The target was the Zn-dependent peptidase ImmA (M78 family) from Pseudoclavibacter: MYDPYEHAQKLGLKIEEARIRTANALLIPEKNLILVRPKLPAVHRRATIAHEIVHFEKMDVGRAPWQEDRADRIAAKRLILPADVLRAERMYEHPELIARELGVPTKYLHAWRQAA

The starting binder was a nanobody, numbered sequentially along its chain: QVQLQESGGGLVQAGDSLRLSCAASGRTDSINSMGWFRQAPGKEREFVAGIIWSTGITHYADFVKGRFTISRDNVKNTVYLQMNSLKPEDTAVYYCAARLRLTSSSTPPNSLYWGQGTQVTVSS

Predicted complex (target, then binder):
């Protein structure tokens, strides 16, 4: 299973909590640092860290819609295994329930399906 | 506070190889990562390859598909892009970019720096 904390460690990225008004996480690439909003539920924390790792790897400067879409797609491919999708789809039809079974926010299921 | 100079661009035929170089000068002791981007006429600048300076970890855009290799020389503060099996679709201006490490203060300036670009043209 993909672990964003382990991946961040291999990249030399630190993860720290901090109050952030506008987002669940903030990448400060000049400090090799991801800030994450406190008390974020585990499913959202895991996904948002995976998303910020992509921005770091791609050297993204801004947050243009196409950069956000790319980060979502790459993160979704890391977070979601095809076999798990097949299993979850046998259990549920509604996307929110499928995504909950997969342990990801629903937008990552949508991103995964568009990339597949 | 870092200057980037690309070289190695040119006109080649499909299937050829080409090696780009990017020499960094100035505050090179502060380099966090370096990379290559490209921009074809009428298109947005897109990521090609990057290398994290401290670890040597490399990353590539999907369209590279093993054809390009980024590497570095820490002594010369130079990054290279070896481009093999070139296609006409690879025609673009290739830009070197560097991100600097923060050395102080929580309100730093934007540290992403760009070279002037080098033209790569691949004819069929």
């Amino acid at each position: 299973m993909y672990d964003p904390y382990e991946h961040a460690q291999k990249l030399g990225l630190k993860i720290e909590e901090a109050r952030i008004r506008t987002a669940n996480a903030l990448l400060i690439p000049e400090k090799n640092l991801i800030l994450v909003r406190p008390k974020l539920p585990a499913v959202h924390r895991r996904a948002t860290i995976a998303h910020e790792i992509v921005h770091f790897e791609k050297m993204d400067v801004g947050r243009a819609p196409w950069q956000e879409d790319r980060a979502d797609r790459i993160a979704a491919k890391r977070l979601i295994l095809p076999a798990d999708v097949l299993r979850a789809e046998r259990m549920y039809e509604h996307p929110e329930l499928i995504a909950r079974e997969l342990g990801v926010p629903t937008k990552y299921l949508h991103a995964w399906r568009q990339a597949a | 506070q870092v200057q980037l100079q690309e070289s190695g661009g040119g006109l080649v035929q499909a299937g050829d190889s080409l090696r780009l170089s990017c020499a960094a000068s100035g505050r090179t002791d502060s380099i966090n990562s370096m990379g290559w981007f490209r921009q074809a006429p009428g298109k947005e600048r897109e990521f090609v390859a990057g290398i994290i300076w401290s670890t040597g970890i490399t990353h590539y855009a999907d369209f590279v598909k093993g054809r390009f290799t980024i590497s570095r020389d820490n002594v010369k503060n130079t990054v290279y892009l070896q481009m093999n099996s070139l296609k006409p679709e690879d025609t673009a201006v290739y830009y070197c970019a560097a991100r600097l490490r923060l050395t102080s203060s929580s309100t730093p300036p934007n540290s992403l720096y760009w070279g002037q670009g080098t033209q790569v043209t691949v004819s069929s």

Every structure and every binding outcome here came from a prediction, and none was measured.

The first mutant carried S33W in the binder's CDR1, and it was a poorer predicted binder than the starting design. A small hydroxyl side chain had become a bulky indole. Neither version was placed reliably on the target, so no contact could explain the drop, and the starting design remained the parent sequence.

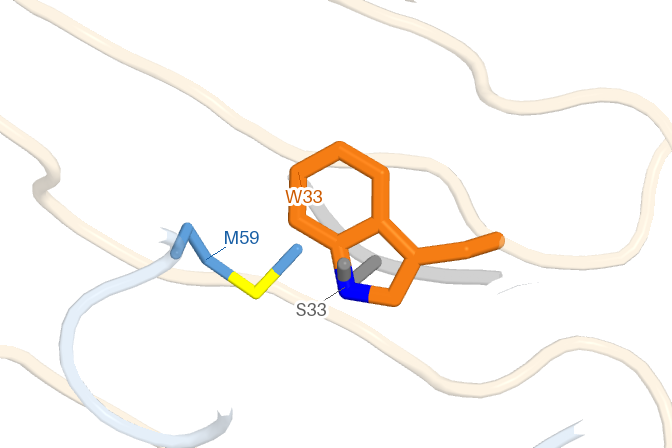
S33W is shown with target Met59, the old side chain in gray, the new one in orange and the target in blue. Only one of the repeated predictions is pictured each time, with dashes for its possible hydrogen bonds; the description keeps to bonds found in a majority of the models.

Next came L112E in CDR3, and the modelled interaction got weaker. This edit put a negative charge where a hydrophobic side chain had been, but the binder's position was uncertain both before and after.

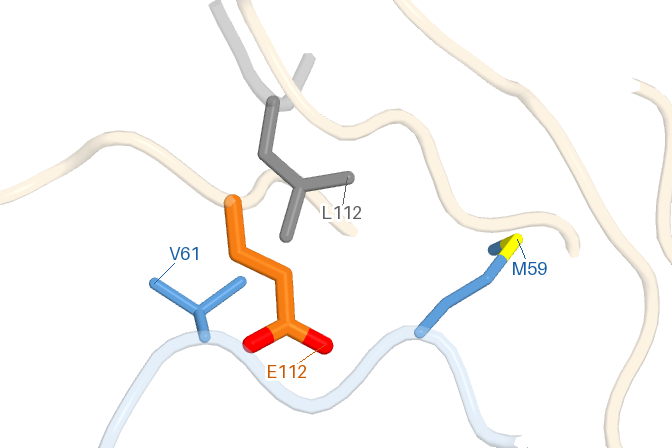
L112E is shown with target Met59 and Val61.

G35N, in CDR1, was disfavored by the calculation. Asparagine needs more room than glycine and allows the backbone less freedom, though without a dependable complex there was no telling whether either mattered.

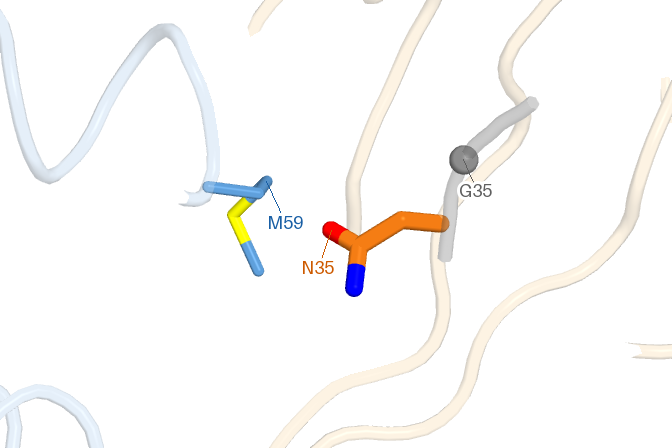
G35N is shown with target Met59.

With R99L in CDR3, the modelled interaction was weaker than for the parent sequence. The edit removed a positive charge and a hydrogen-bond donor group, and the binder still had no well-defined place on the target.

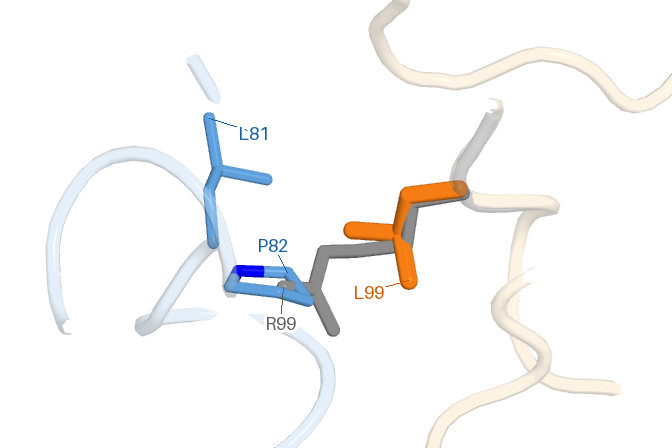
R99L is shown on superposed binders, with target Leu81 and Pro82.

L112M, in CDR3, was computed to be unfavorable. Methionine kept the position hydrophobic while trading a branched side chain for a more flexible one. The docking stayed too uncertain to supply a reason.

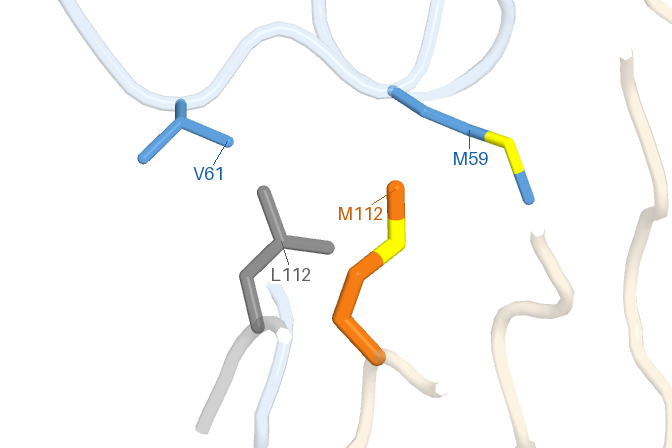
L112M is shown with target Met59 and Val61.

The mutant with A97F, at the base of CDR3, was a poorer predicted binder. An aromatic ring demands far more space than a methyl group, but there were no trustworthy contacts against which to test that explanation.

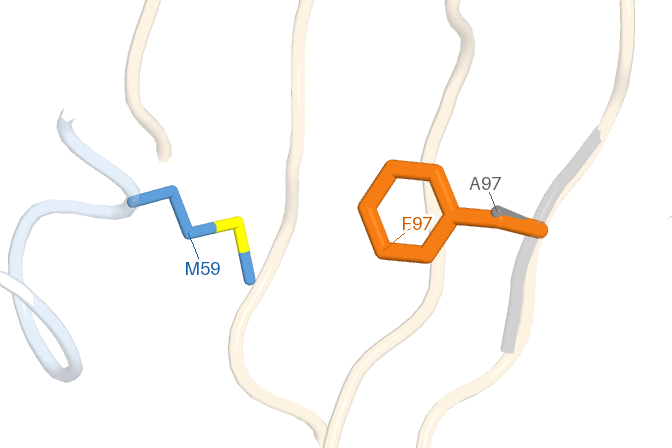
A97F is shown on superposed binders, with target Met59.

L112V shortened the CDR3 leucine, and the calculation disfavored it. Valine retained both branching and hydrophobic character, yet how the two proteins met remained unresolved.

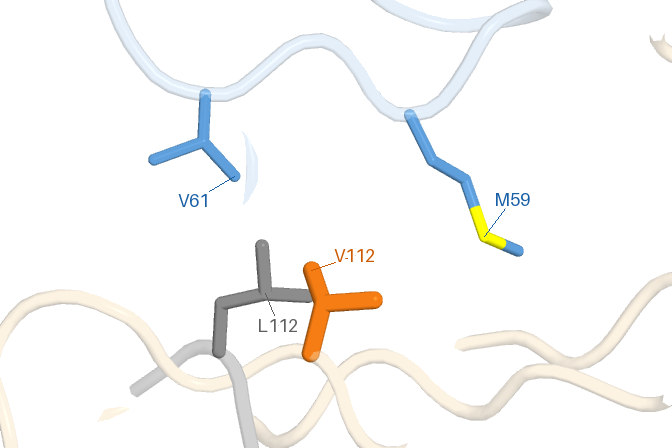
L112V is shown with target Met59 and Val61.

At the same position, L112Q weakened the modelled interaction. Leucine had now fared better than a charged replacement, a neutral polar one and two hydrophobic ones. None of these complexes was reliable enough to show why, and the parent sequence was still the starting design.

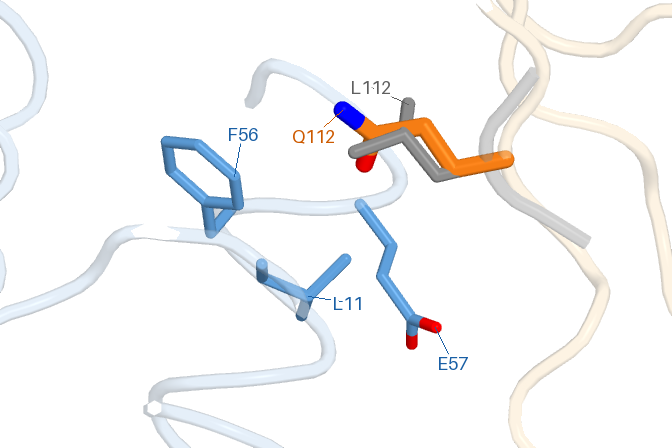
L112Q is shown on superposed binders, with target Leu11, Phe56 and Glu57.

Then came T55V in CDR2, and the modelled interaction got much stronger. The binder now took up a well-defined position, with its Val55 resting against Leu11 in a target helix. Threonine and valine have nearly the same shape, but valine has a methyl group in place of the hydroxyl. A reasonable inference was that a wholly nonpolar side chain suited this leucine, because no hydroxyl had to give up its water to lie there. T55V was carried forward into a new parent sequence.

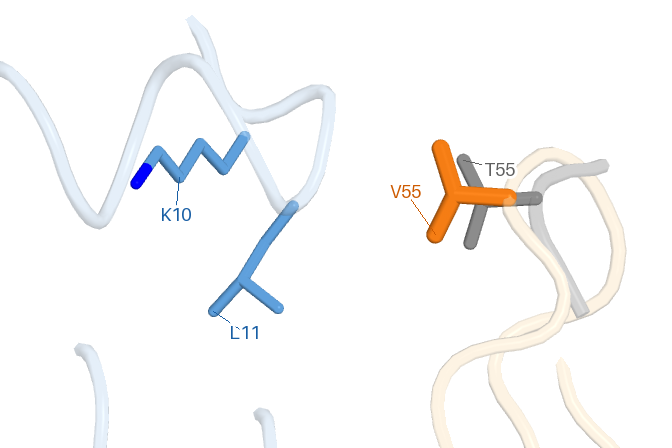
T55V is shown with target Lys10 and Leu11.

I57V, also in CDR2, left the modelled interaction essentially unchanged. Both isoleucine and valine lay against target Leu11, so that contact apparently did not need the extra carbon. Elsewhere, binder Ser33 lost its contact with target Met59, at no evident net cost. The parent sequence kept Ile57.

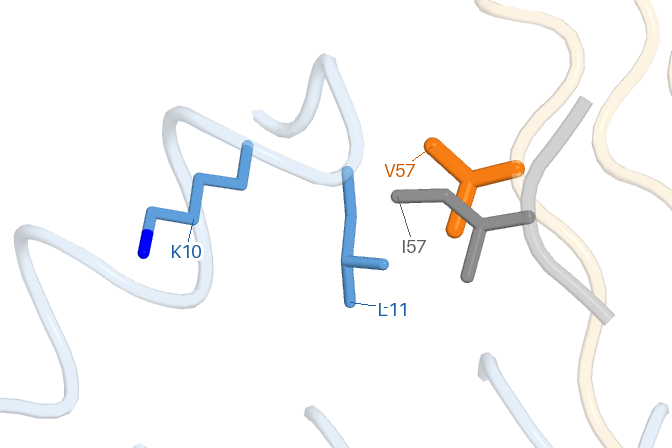
I57V is shown with target Lys10 and Leu11.

The next mutant combined V55I in CDR2 with S105D in CDR3, and it was a much poorer predicted binder. Where Val55 had sat against target Leu11, Ile55 only grazed Leu11 and Gly12. The backbone of binder Ser105 had hydrogen-bonded to target Lys31, whereas Asp105 found no lasting partner. Binder Ser33 also came away from target Met59, and the backbone of binder Tyr60 lost its hydrogen bond to target Lys58.

Such scattered losses suggested that the whole binder had shifted. The larger side chain, the new charge or both could have been responsible, and neither edit was kept.

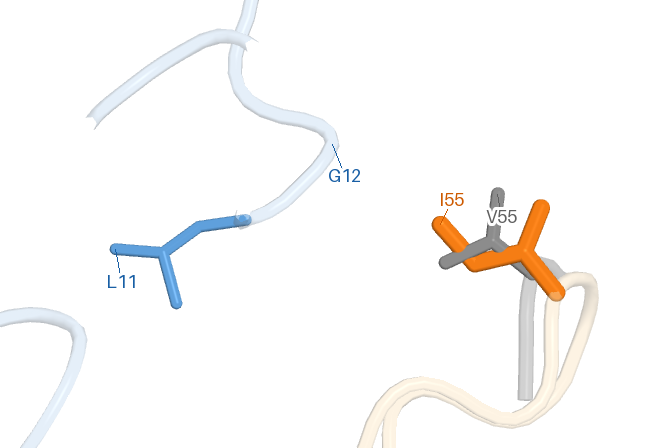
V55I is shown on superposed binders, with target Leu11 and Gly12.

S33E in CDR1, paired with R99S in CDR3, was strongly disfavored by the calculation. In the parent sequence, Ser33 touched target Met59. Binder Arg99 lay along target Pro29 and Glu30, formed a salt bridge with Glu30 and hydrogen-bonded to the backbone of Asp60. The mutant no longer had a reliable position at all.

Serine lacks the reach of arginine, and both edits made the binder more negative near acidic target residues. Either effect might have hurt, but the two edits could not be judged separately, and both were dropped.

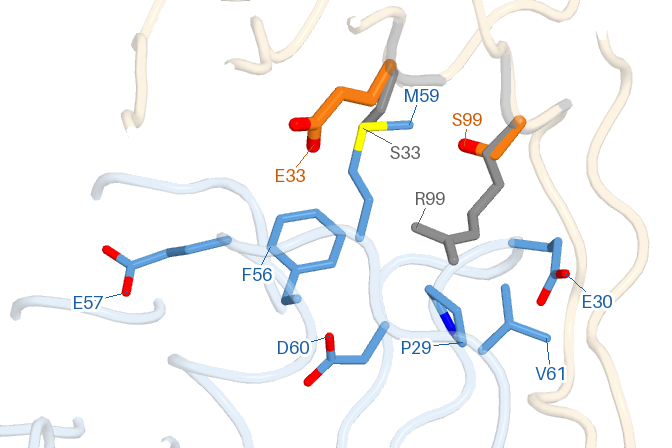
R99S and S33E are shown on superposed binders, with target Pro29, Glu30, Phe56, Glu57, Met59, Asp60 and Val61.

S33F on its own made the modelled interaction far weaker. The contact between binder Ser33 and target Met59 gave way to a complex too uncertain to interpret. Phenylalanine often pairs well with methionine, so the trouble may have been fitting a broad, rigid ring into this spot. That reading agreed with the earlier tryptophan result, although no contact confirmed it. The parent sequence stood.

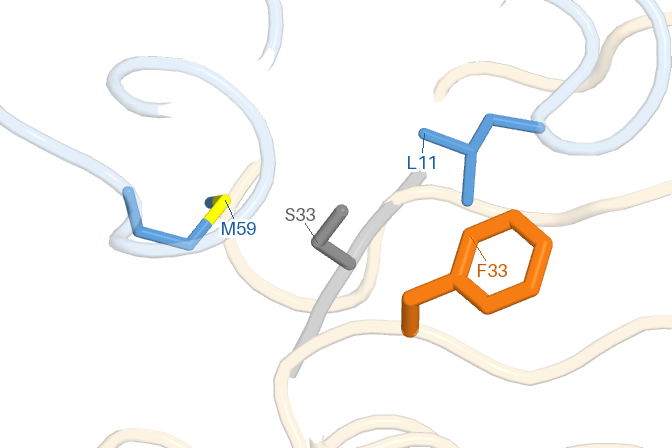
S33F is shown with target Leu11 and Met59.

I52V in CDR2 arrived together with S111K in CDR3, and the pair was computed to be favorable. Binder Ile52 had touched target Leu11 and Phe56, and the smaller valine kept only Phe56. Binder Ser111 had brushed target Glu30 and Val61, while the lysine brushed only Glu30. Nearby, binder Pro109 settled against Glu30, and binder Arg99 lost its salt bridge to that residue.

A positive charge near a glutamate could have helped, as could a little more room beside Phe56. The contacts did not clearly explain the gain, however, and neither edit was tested alone. Both joined T55V in the parent sequence.

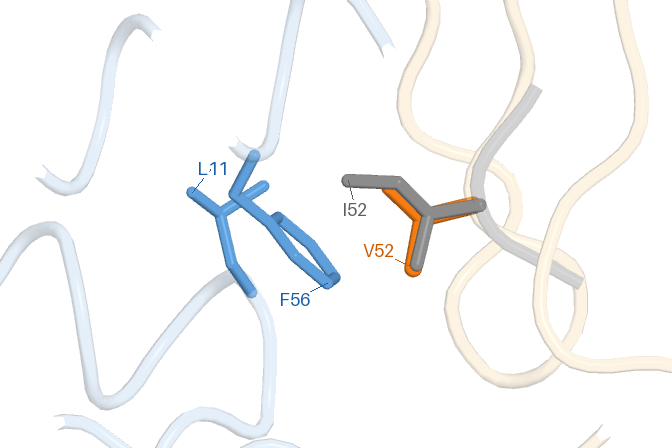
I52V is shown with target Leu11 and Phe56.

On that background, S33Q in CDR1 gave a better predicted binder. Serine had contacted only target Met59. Glutamine kept that contact, lay against target Phe56 as well and hydrogen-bonded to the Phe56 backbone. Next door, binder Asn32 gained a hydrogen bond to the backbone of target Pro29, while binder Leu102 lost its contact with target Lys31.

Glutamine seemed to offer reach without the bulk of an aromatic ring, along with an amide able to donate to a backbone carbonyl. Glutamate has a similar shape but no such donor, although it had been tried only alongside R99S. S33Q was carried forward.

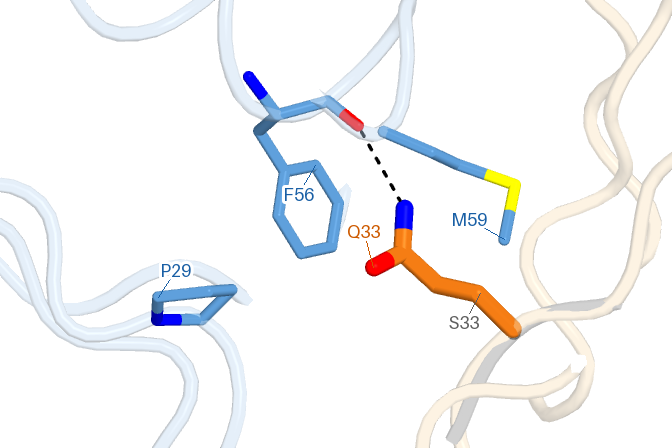
S33Q is shown with target Pro29, Phe56 and Met59.

A mutant with I57V in CDR2 and N110H in CDR3 was computed to be about neutral. Ile57 had touched target Lys10 and Leu11, and valine reached only Leu11. His110 kept the hydrogen bond from its own backbone to target Glu30, but it gave up the asparagine's packing against target Val61 and its hydrogen bond to that residue's backbone. Meanwhile, binder Leu102 regained its contact with target Lys31. That may have offset the losses, or the lost contacts may have mattered little. The parent sequence did not change.

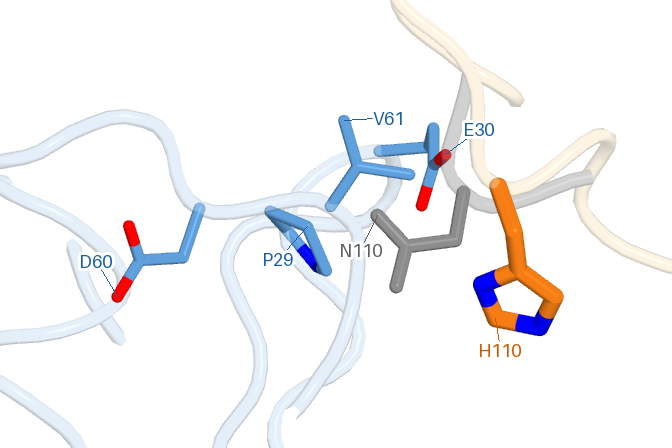
N110H is shown with target Pro29, Glu30, Asp60 and Val61.

R99W and P108D, both in CDR3, together made a much poorer predicted binder. Arg99 had rested on target Pro29 and Glu30 and hydrogen-bonded to the backbone of Met59 and Asp60. Tryptophan spread across target Pro29, Phe56, Met59, Asp60 and Val61, but made neither hydrogen bond. Binder Pro108 had nestled against target Ile28, Glu30 and Lys31, whereas the aspartate held no consistent contact.

The tryptophan's broad packing evidently did not make up for what was lost. The cost could have come from the missing hydrogen bonds, the loss of a loop-stiffening proline or a new negative charge near target Glu30. Neither edit could be singled out, and neither was kept.

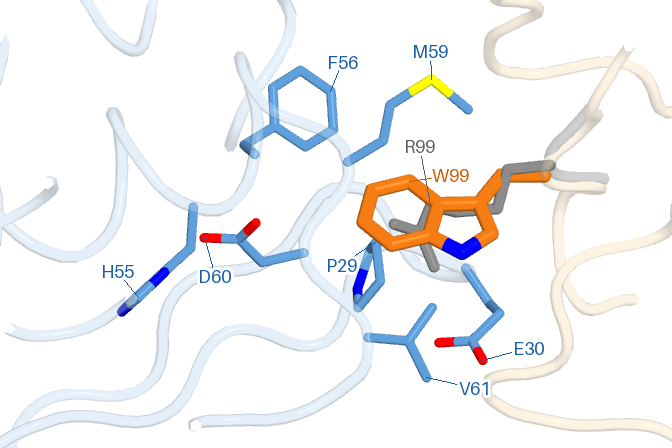
R99W is shown with target Pro29, Glu30, His55, Phe56, Met59, Asp60 and Val61.

The best design overall therefore carried S33Q, I52V, T55V and S111K. It was a far better predicted binder than the starting nanobody, and its interface was modelled with confidence.

Its sequence was: QVQLQESGGGLVQAGDSLRLSCAASGRTDSINQMGWFRQAPGKEREFVAGIVWSVGITHYADFVKGRFTISRDNVKNTVYLQMNSLKPEDTAVYYCAARLRLTSSSTPPNKLYWGQGTQVTVSS

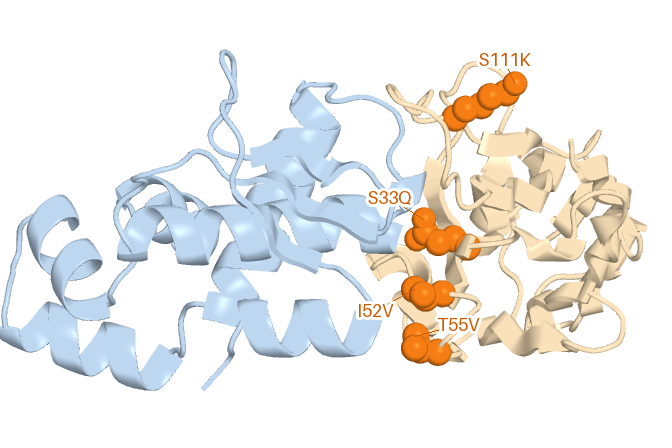
The final complex is shown with the target in pale blue, the binder in pale orange and the side chains changed by S33Q, I52V, T55V and S111K as orange spheres.

So what did the predictions favor against this target? Around target Lys10, Leu11 and Phe56, they favored modest aliphatic side chains in CDR2. Valine at binder position 55 brought the one large gain, although it was not among the final design's main contacts. There, binder Val52 met Phe56 and binder Ile57 met Lys10 and Leu11, with valine about as good at position 57.

Along the target's exposed backbone, they favored slender hydrogen-bond donors. Binder Gln33 reached target Phe56, binder Asn32 reached target Pro29, and binder Arg99 reached target Met59 and Asp60. The rest of CDR3 supplied shape, with Pro108 against target Ile28, Glu30 and Lys31, and Leu112 against target Val61. Binder residues 102, 110 and 111 all bonded to target Glu30 through their backbones, which may be why position 110 tolerated histidine.

Several unedited positions also carried the modelled interface, though their importance went untested. Framework Phe37 and Phe47 covered target Met59, binder His59 hydrogen-bonded to target Glu57, the backbone of binder Tyr60 bonded to target Lys58, and binder Asp62 formed a salt bridge with target Arg73.

The predictions argued against aromatic rings at binder position 33 and against replacing Arg99. On weaker evidence, from paired edits or uncertain complexes, they also disfavored isoleucine at 55, acidic residues at 33, 105 and 108, enlarging Gly35 or Ala97, and replacing Leu112. Overall, they favored a binder with compact nonpolar side chains facing target Leu11 and Phe56, and flexible donors long enough to reach the target's backbone.